Client: How can a nanobody grip helices that mix exposed hydrocarbon with acidic and basic side chains? That is the surface offered by Y39B6A.34, a mitochondrial COA8 family protein from Rhabditida.

Target: MSSISSSSSNVRMDRRFDWVGPPDNLSKIRKIMLRRVDNESELERQYRLAREELNQWNSDFWAEHNQLFDRQKSDFVERKQQELGRLEHVSANELSEFYRDFLNDRHVAMMAYNKEWYRRNLQLIWPALKVNVVRFFRMARR

Starting nanobody: QVQLVETGGGLVQPGGSLRLSCTASGFTGRRIFDTWYRQAPGKQRELVAVIIDDGTTTNYTDSVRGRFTISRDNTKNMVYLQMNSLKPEDTAVYYCNVGSSDSWGQGTQVTVSS

Structure prediction before any mutation:
Amino acid sequence: MSSISSSSSNVRMDRRFDWVGPPDNLSKIRKIMLRRVDNESELERQYRLAREELNQWNSDFWAEHNQLFDRQKSDFVERKQQELGRLEHVSANELSEFYRDFLNDRHVAMMAYNKEWYRRNLQLIWPALKVNVVRFFRMARR
Amino acid sequence: QVQLVETGGGLVQPGGSLRLSCTASGFTGRRIFDTWYRQAPGKQRELVAVIIDDGTTTNYTDSVRGRFTISRDNTKNMVYLQMNSLKPEDTAVYYCNVGSSDSWGQGTQVTVSS
């Protein structure tokens, strides 16, 4: 049980500052853990967790998308190499065909993602305003 | 392993309706979107409809927009495709996919002919 491995898995969070983790291997999006203000109200806690969840949701989407891309690209390359027999590498022209077809096929899903992304972000507007009011009055009282 | 079973296909006249169902089992991990695809004879498989997360956000390819509706029942782990105003061009084998999995079911045949 190595101290480095265990300590790295349970990195201490300095709640005075926002924390940004390493990029996820699939999504390339960094995990966030937002700072926790002193005497955090329930409203503030719910808002903080919702922002962290939105970031994770976005990371999950791109991880799923990128995994699909990688799998389909590998399948395409393998299929082309079998067809051509004589090439070790698929040409740039052939790869551009794959990229175009993949993007066209995924367009419908990407638009749905954009709609859901906007929906989730819009749902945070009202809580964000309420949190700003709470923090304004906290600062005014000292 | 993900196992996908599509049902509900059949033979219908133009203008008719069918409701496809998809049962997914064995899926693990995050499931951001579920999709319906179709493959007509001699053509590549194409995405038809997508539904995200718990079912509130959807989109469709242009050829089926306004006629097809994708939905999801999370309590039964089911994904549906309601197909209305069917046209001969909709004739294909329909496949579902959950969370961009590598697995495919056998599909369900939809045939629209007069």

Consultant: It has to cover the nonpolar patches while finding partners for nearby charges. Everything I describe, structures and outcomes alike, is computed and may not hold for real binding. Numbering is sequential along each chain, not an antibody scheme. Each mutant changes the binder and is compared with the baseline, the best design so far.

Client: Is the D102E mutant predicted to out-bind the starting design?

Consultant: No, it ties. In CDR3, the longer acid still touches the target's R71 but loses the salt bridge, apparently at little cost. D102 stays.

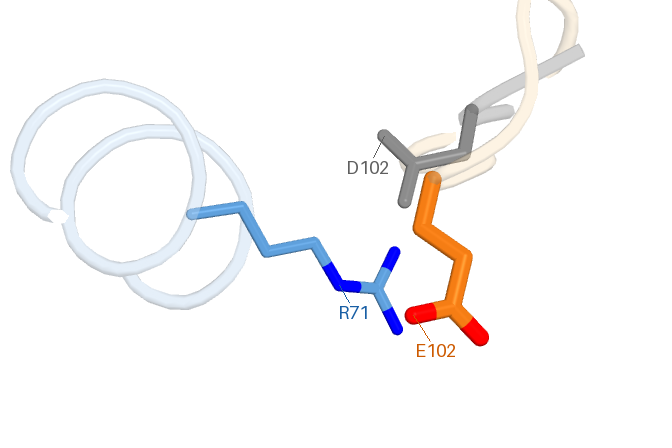
D102E beside the target's R71, with the old side chain gray, the new one orange and the target blue. The close-ups each come from a single predicted structure, whose polar contacts are dashed; the text counts only contacts that most of the models share.

Client: What's the predicted binding outcome of I52M with D53S?

Consultant: A reduction. In CDR2, methionine trades the target's E116 for F61. Serine gives up aspartate's hydrogen bond to target W57 and salt bridge to R120, a plausible cause, though the changes come together.

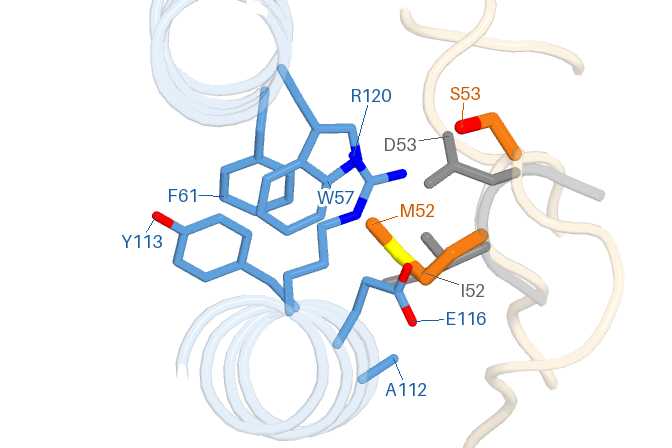
I52M and D53S near target W57, F61, E116 and R120.

Client: Can F33Y with I52M be regarded as beneficial for engaging the target?

Consultant: Yes, it is predicted to help. The CDR1 tyrosine keeps the target's F61 but leaves E64 and R106. Methionine, like isoleucine, lies against target A112, Y113 and E116, and the binder's D54 gains a salt bridge to R119. Neither change earns sole credit; both enter the baseline.

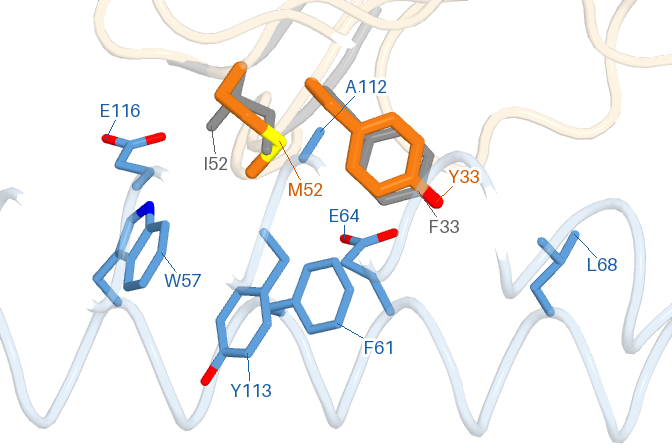
I52M and F33Y near target F61, E64, A112, Y113 and E116.

Client: Would G99Q make a stronger or weaker candidate?

Consultant: Neither; predicted binding is equivalent. This CDR3 glycine has no steady contact. Glutamine reaches the target's E64 as the binder's S100 leaves it, perhaps an even exchange. The baseline stands.

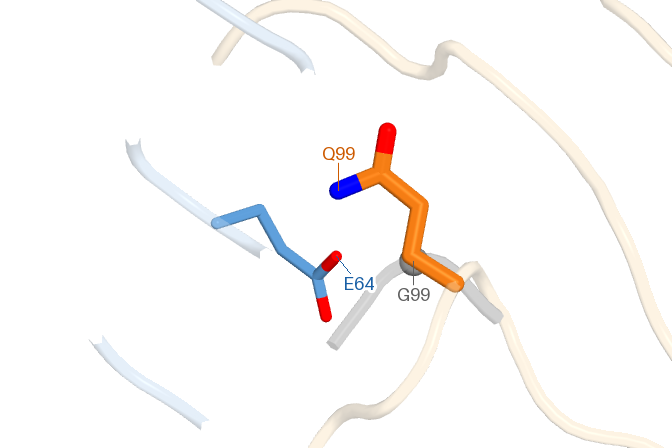
G99Q beside target E64.

Client: How does predicted affinity respond to T58S?

Consultant: It holds steady. This CDR2 position hydrogen-bonds to the target's K115 through its backbone, which serine does equally. T58 stays.

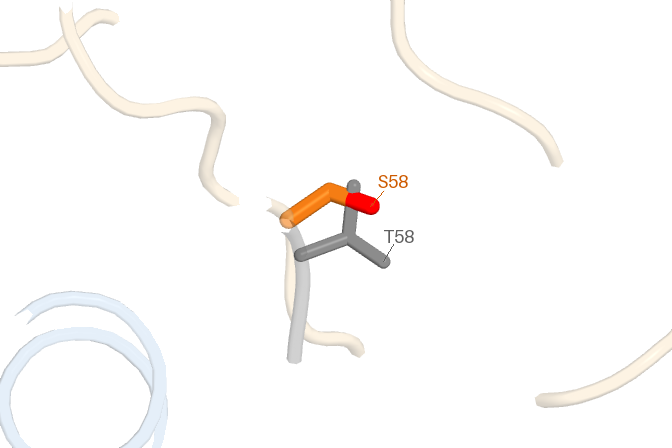
T58S, with no target residue close enough to draw.

Client: True or false: R30Q, I32R and D102E together would boost affinity.

Consultant: False; predicted affinity drops sharply, and no reliable complex emerges. In CDR1, R30 normally forms salt bridges with the target's E53 and D60, while I32 rests against D60 and F61. Since D102E alone is neutral in the starting design, I suspect the CDR1 changes.

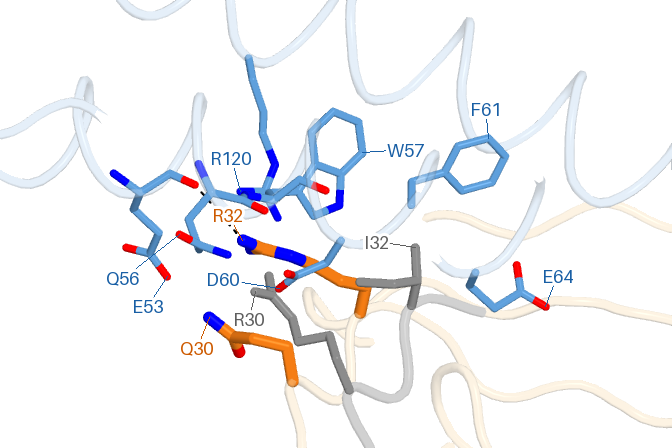
R30Q and I32R near target E53, W57, D60 and F61.

Client: Can a mutant with M52A, D53E and D102N beat the baseline?

Consultant: No, it is predicted to fall short, and the binder shifts position. Alanine abandons the target's A112, Y113 and E116 and only grazes V108. The other new side chains find no steady partner, losing the salt bridges to target R120 and R71. Blame can't be apportioned.

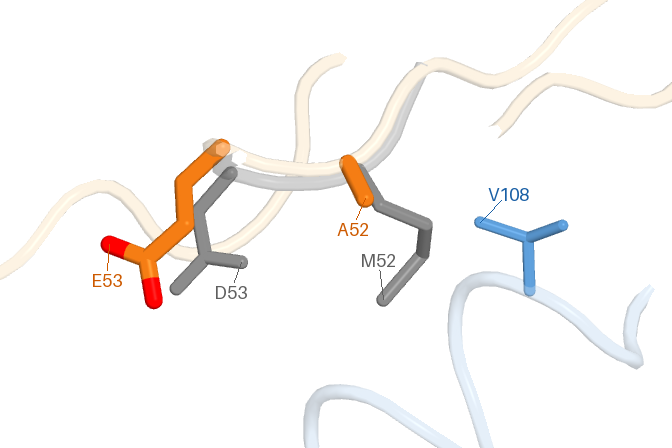
M52A and D53E near target V108, with the old binder laid onto the new pose.

Client: What does R30L do to predicted binding?

Consultant: It reduces it. Leucine still touches the target's D60, but loses arginine's contact with W57 and its salt bridges to target E53 and D60. This acidic patch seems to want a positive charge.

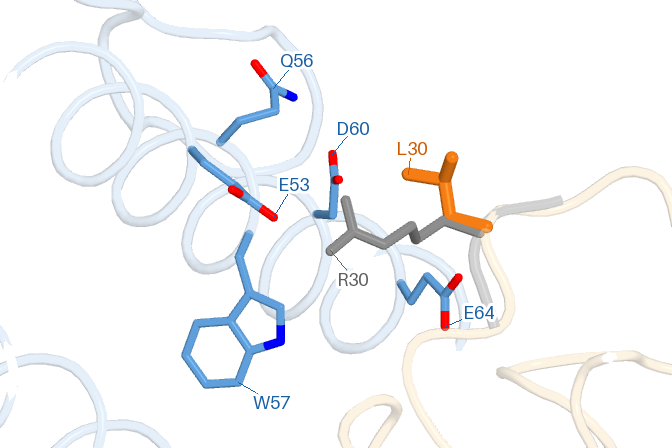
R30L near target E53, W57 and D60.

Client: Are R30I, T56V and S100K beneficial together?

Consultant: No, they are predicted to be detrimental. Isoleucine forfeits the same salt bridges, and CDR2 position 56 has no steady contact either way. Lysine stays against the target's E64 without a salt bridge, and the backbone hydrogen bond to target R71 disappears.

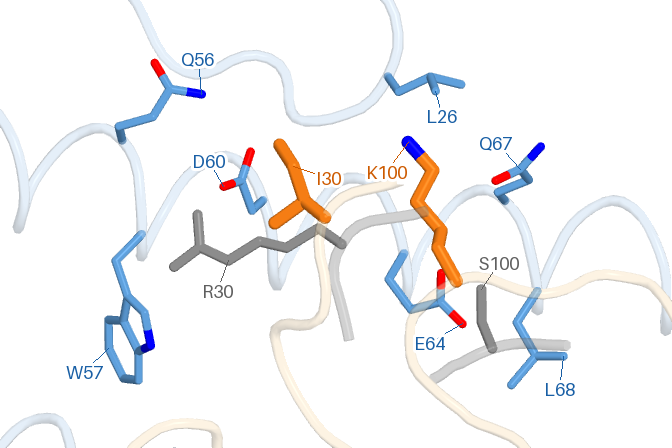
R30I and S100K near target W57, D60, E64 and L68.

Client: Would Y33S, D53E and D54S give a stronger or weaker candidate?

Consultant: Stronger, the predictions suggest. S33 trades packing on the target's F61 for a hydrogen bond to E64. The binder's E53 keeps the salt bridge to R120, though it loses W57 and nears the target's own E53. S54 gives up target R119 but hydrogen-bonds to E116, possibly relieving acid-to-acid repulsion. All three join the baseline, with the credit unresolved.

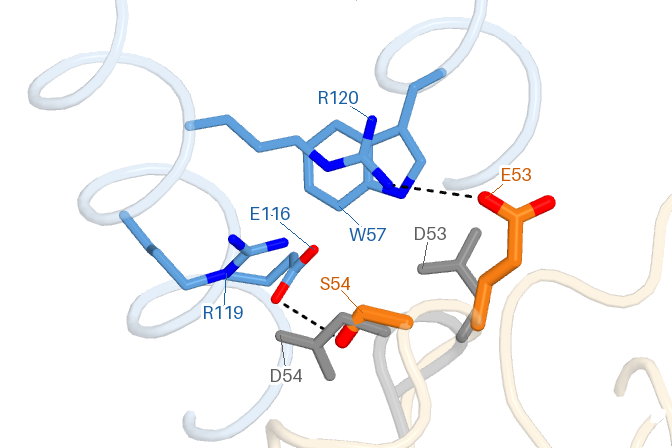
D53E and D54S near target W57, E116, R119 and R120.

Client: On this baseline, how does G99Q affect predicted affinity?

Consultant: It rises. Glutamine, like glycine, only skims the target's E64, so local contacts don't explain the gain. Elsewhere, binder Y37 gains a hydrogen bond to R106, L47 meets A109 and V50 meets A112, while binder I32 and S33 lose hydrogen bonds to E64. Q99 is kept; its value appears to depend on context.

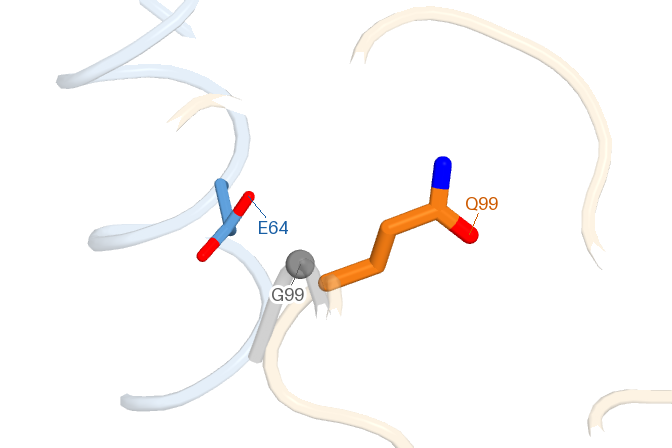
G99Q beside target E64.

Client: True or false: S33R would raise affinity.

Consultant: False; predicted affinity falls steeply, with no dependable placement of the binder. Serine only brushes the target's E64. Aromatic rings fit here in earlier designs, so arginine's charge near target R106 may matter more than its bulk.

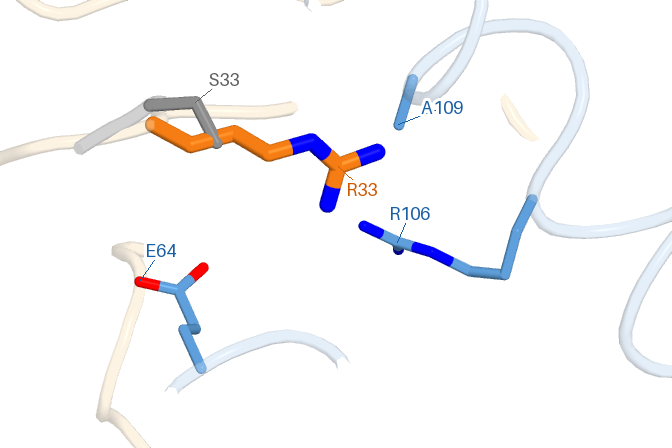
S33R laid onto the earlier pose, near target E64, R106 and A109.

Client: Can T58Y out-bind the baseline?

Consultant: No, it is predicted to fall far short. Tyrosine lies against the target's V108, M111 and A112, but the backbone bond to K115 goes, as does the hydrogen bond from binder Y37 to R106. The ring may disturb the fit where threonine or serine does not.

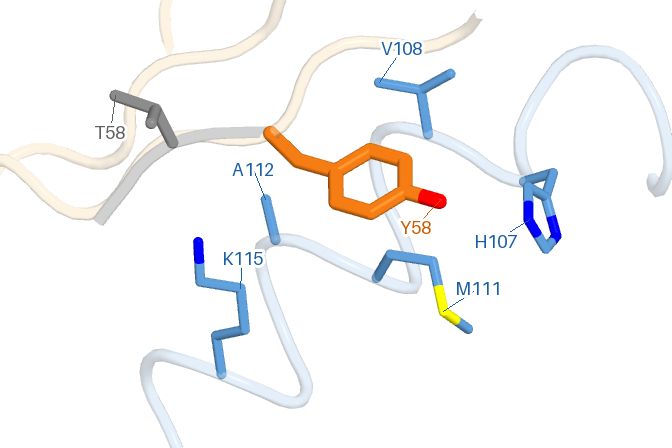
T58Y near target V108, M111, A112 and K115.

Client: What's the expected binding outcome of S33P, T57N and S100F?

Consultant: A large reduction, with no trustworthy complex to inspect. In the baseline, CDR2's T57 hydrogen-bonds to the target's E116, and S100 to E64 and R71. Phenylalanine lacks serine's hydroxyl and proline restricts the backbone, but any of the three could be responsible.

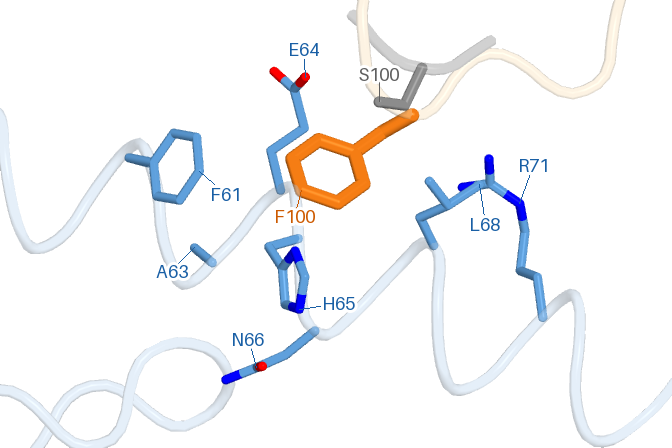
S100F laid onto the earlier pose, near target E64, L68 and R71.

Client: Can I32S be considered beneficial?

Consultant: No, it is predicted to be highly detrimental. Serine still touches the target's D60 and F61 and adds hydrogen bonds to W57 and E64, yet binder R30 leaves W57 and Y37 loses R106. Polar bonds seem a poor substitute for isoleucine's hydrocarbon against F61.

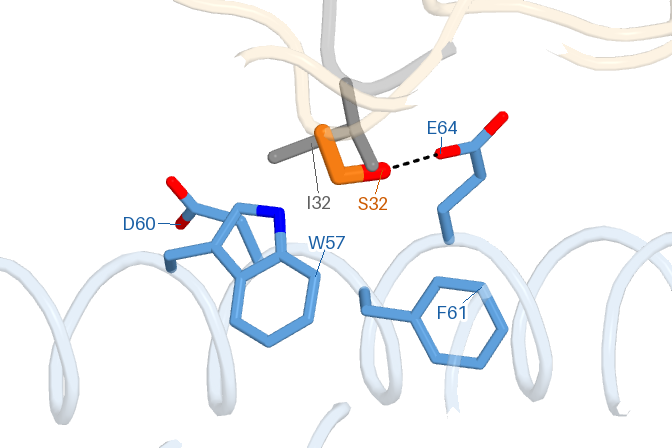
I32S near target W57, D60, F61 and E64.

Client: Is a mutant with R30K and I32W stronger or weaker?

Consultant: Much weaker, by prediction. Lysine keeps the salt bridge to the target's D60 but misses its E53 and W57. Tryptophan retains D60 and F61, while binder L47 and V50 leave A109. Lysine's shorter reach or tryptophan's bulk could be the cause.

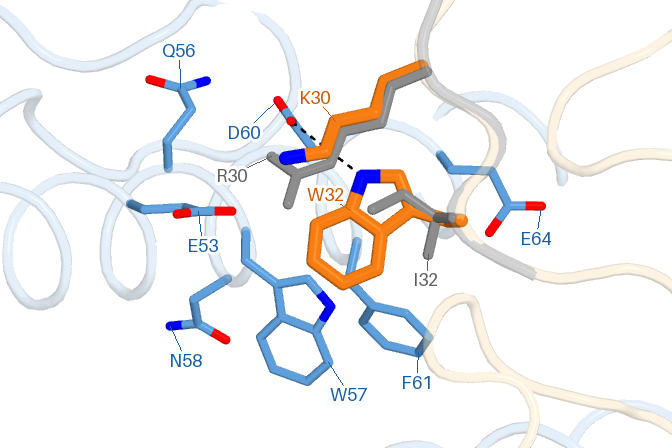
I32W and R30K near target E53, W57, D60 and F61.

Client: Describe the change in predicted affinity from E53L with S100T.

Consultant: It falls a long way. Leucine loses the salt bridge to the target's R120 and finds no steady replacement. Threonine keeps the backbone bond to target R71 but loses serine's contacts with E64 and L68. Either loss could contribute.

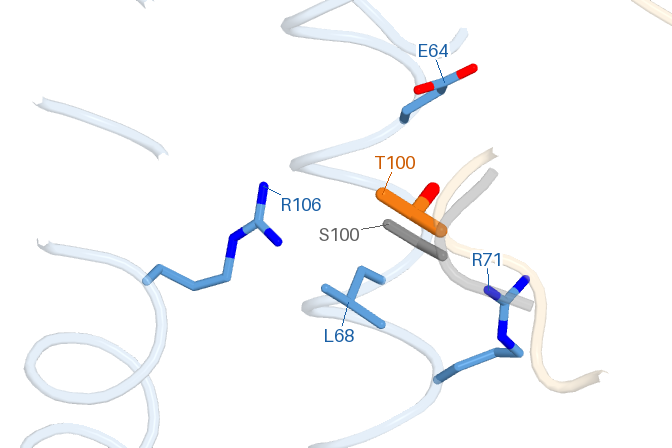
S100T near target E64, L68 and R71.

Client: True or false: I32V, T56I and S100G would improve affinity.

Consultant: False; predicted affinity goes well down. Valine keeps the target's D60 and F61, and I56 settles against R119. Glycine bonds to target E64 through its backbone but loses L68 and R71. Binder L47 and V50 also leave A109, and no single cause stands out.

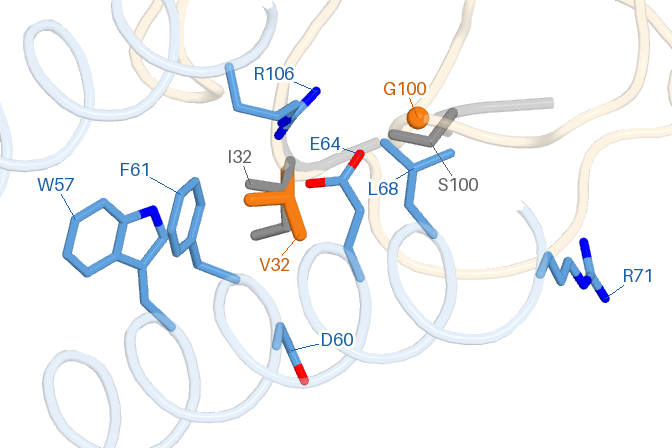
I32V and S100G near target D60, F61, E64, L68 and R71.

Client: Which design comes out best overall?

Consultant: The one carrying F33S, I52M, D53E, D54S and G99Q. It is predicted to bind far better than the start, with a confidently modelled interface.

Final nanobody: QVQLVETGGGLVQPGGSLRLSCTASGFTGRRISDTWYRQAPGKQRELVAVIMESGTTTNYTDSVRGRFTISRDNTKNMVYLQMNSLKPEDTAVYYCNVQSSDSWGQGTQVTVSS

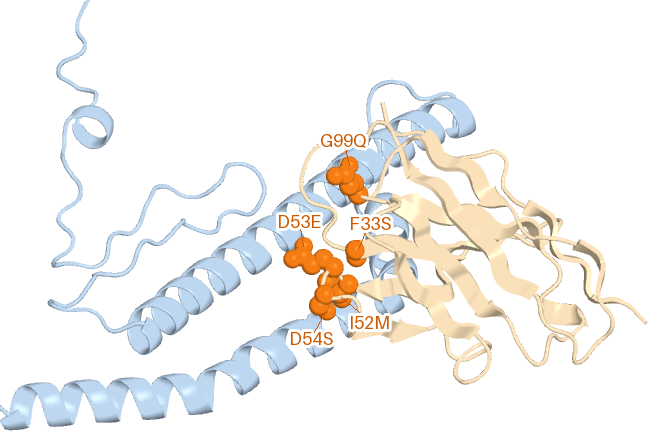
The final complex, with the target pale blue, the binder pale orange and side chains that differ from the start as orange spheres.

Client: So what does this target want from a binder?

Consultant: The predictions favor a nonpolar center with matched charges around it. Binder L47, V50 and M52 cover the target's V108, A109, A112 and Y113, and I32 supplies hydrocarbon against F61. Arginine at binder position 30 pairs with target E53 and D60, and an acid at binder 53 with R120. Binder D102 pairs with R71, though that bridge seems less critical.

Small hydroxyl side chains at binder 54, 57 and 100 suit the target's E116 and E64. Binder Y37 holds R106, a bond missing from many mutants predicted to be weaker, and Q99 helps in the final setting. The predictions argue against removing the charge at binder 30, or putting serine at 32, arginine at 33 or tyrosine at 58, even where new contacts appear.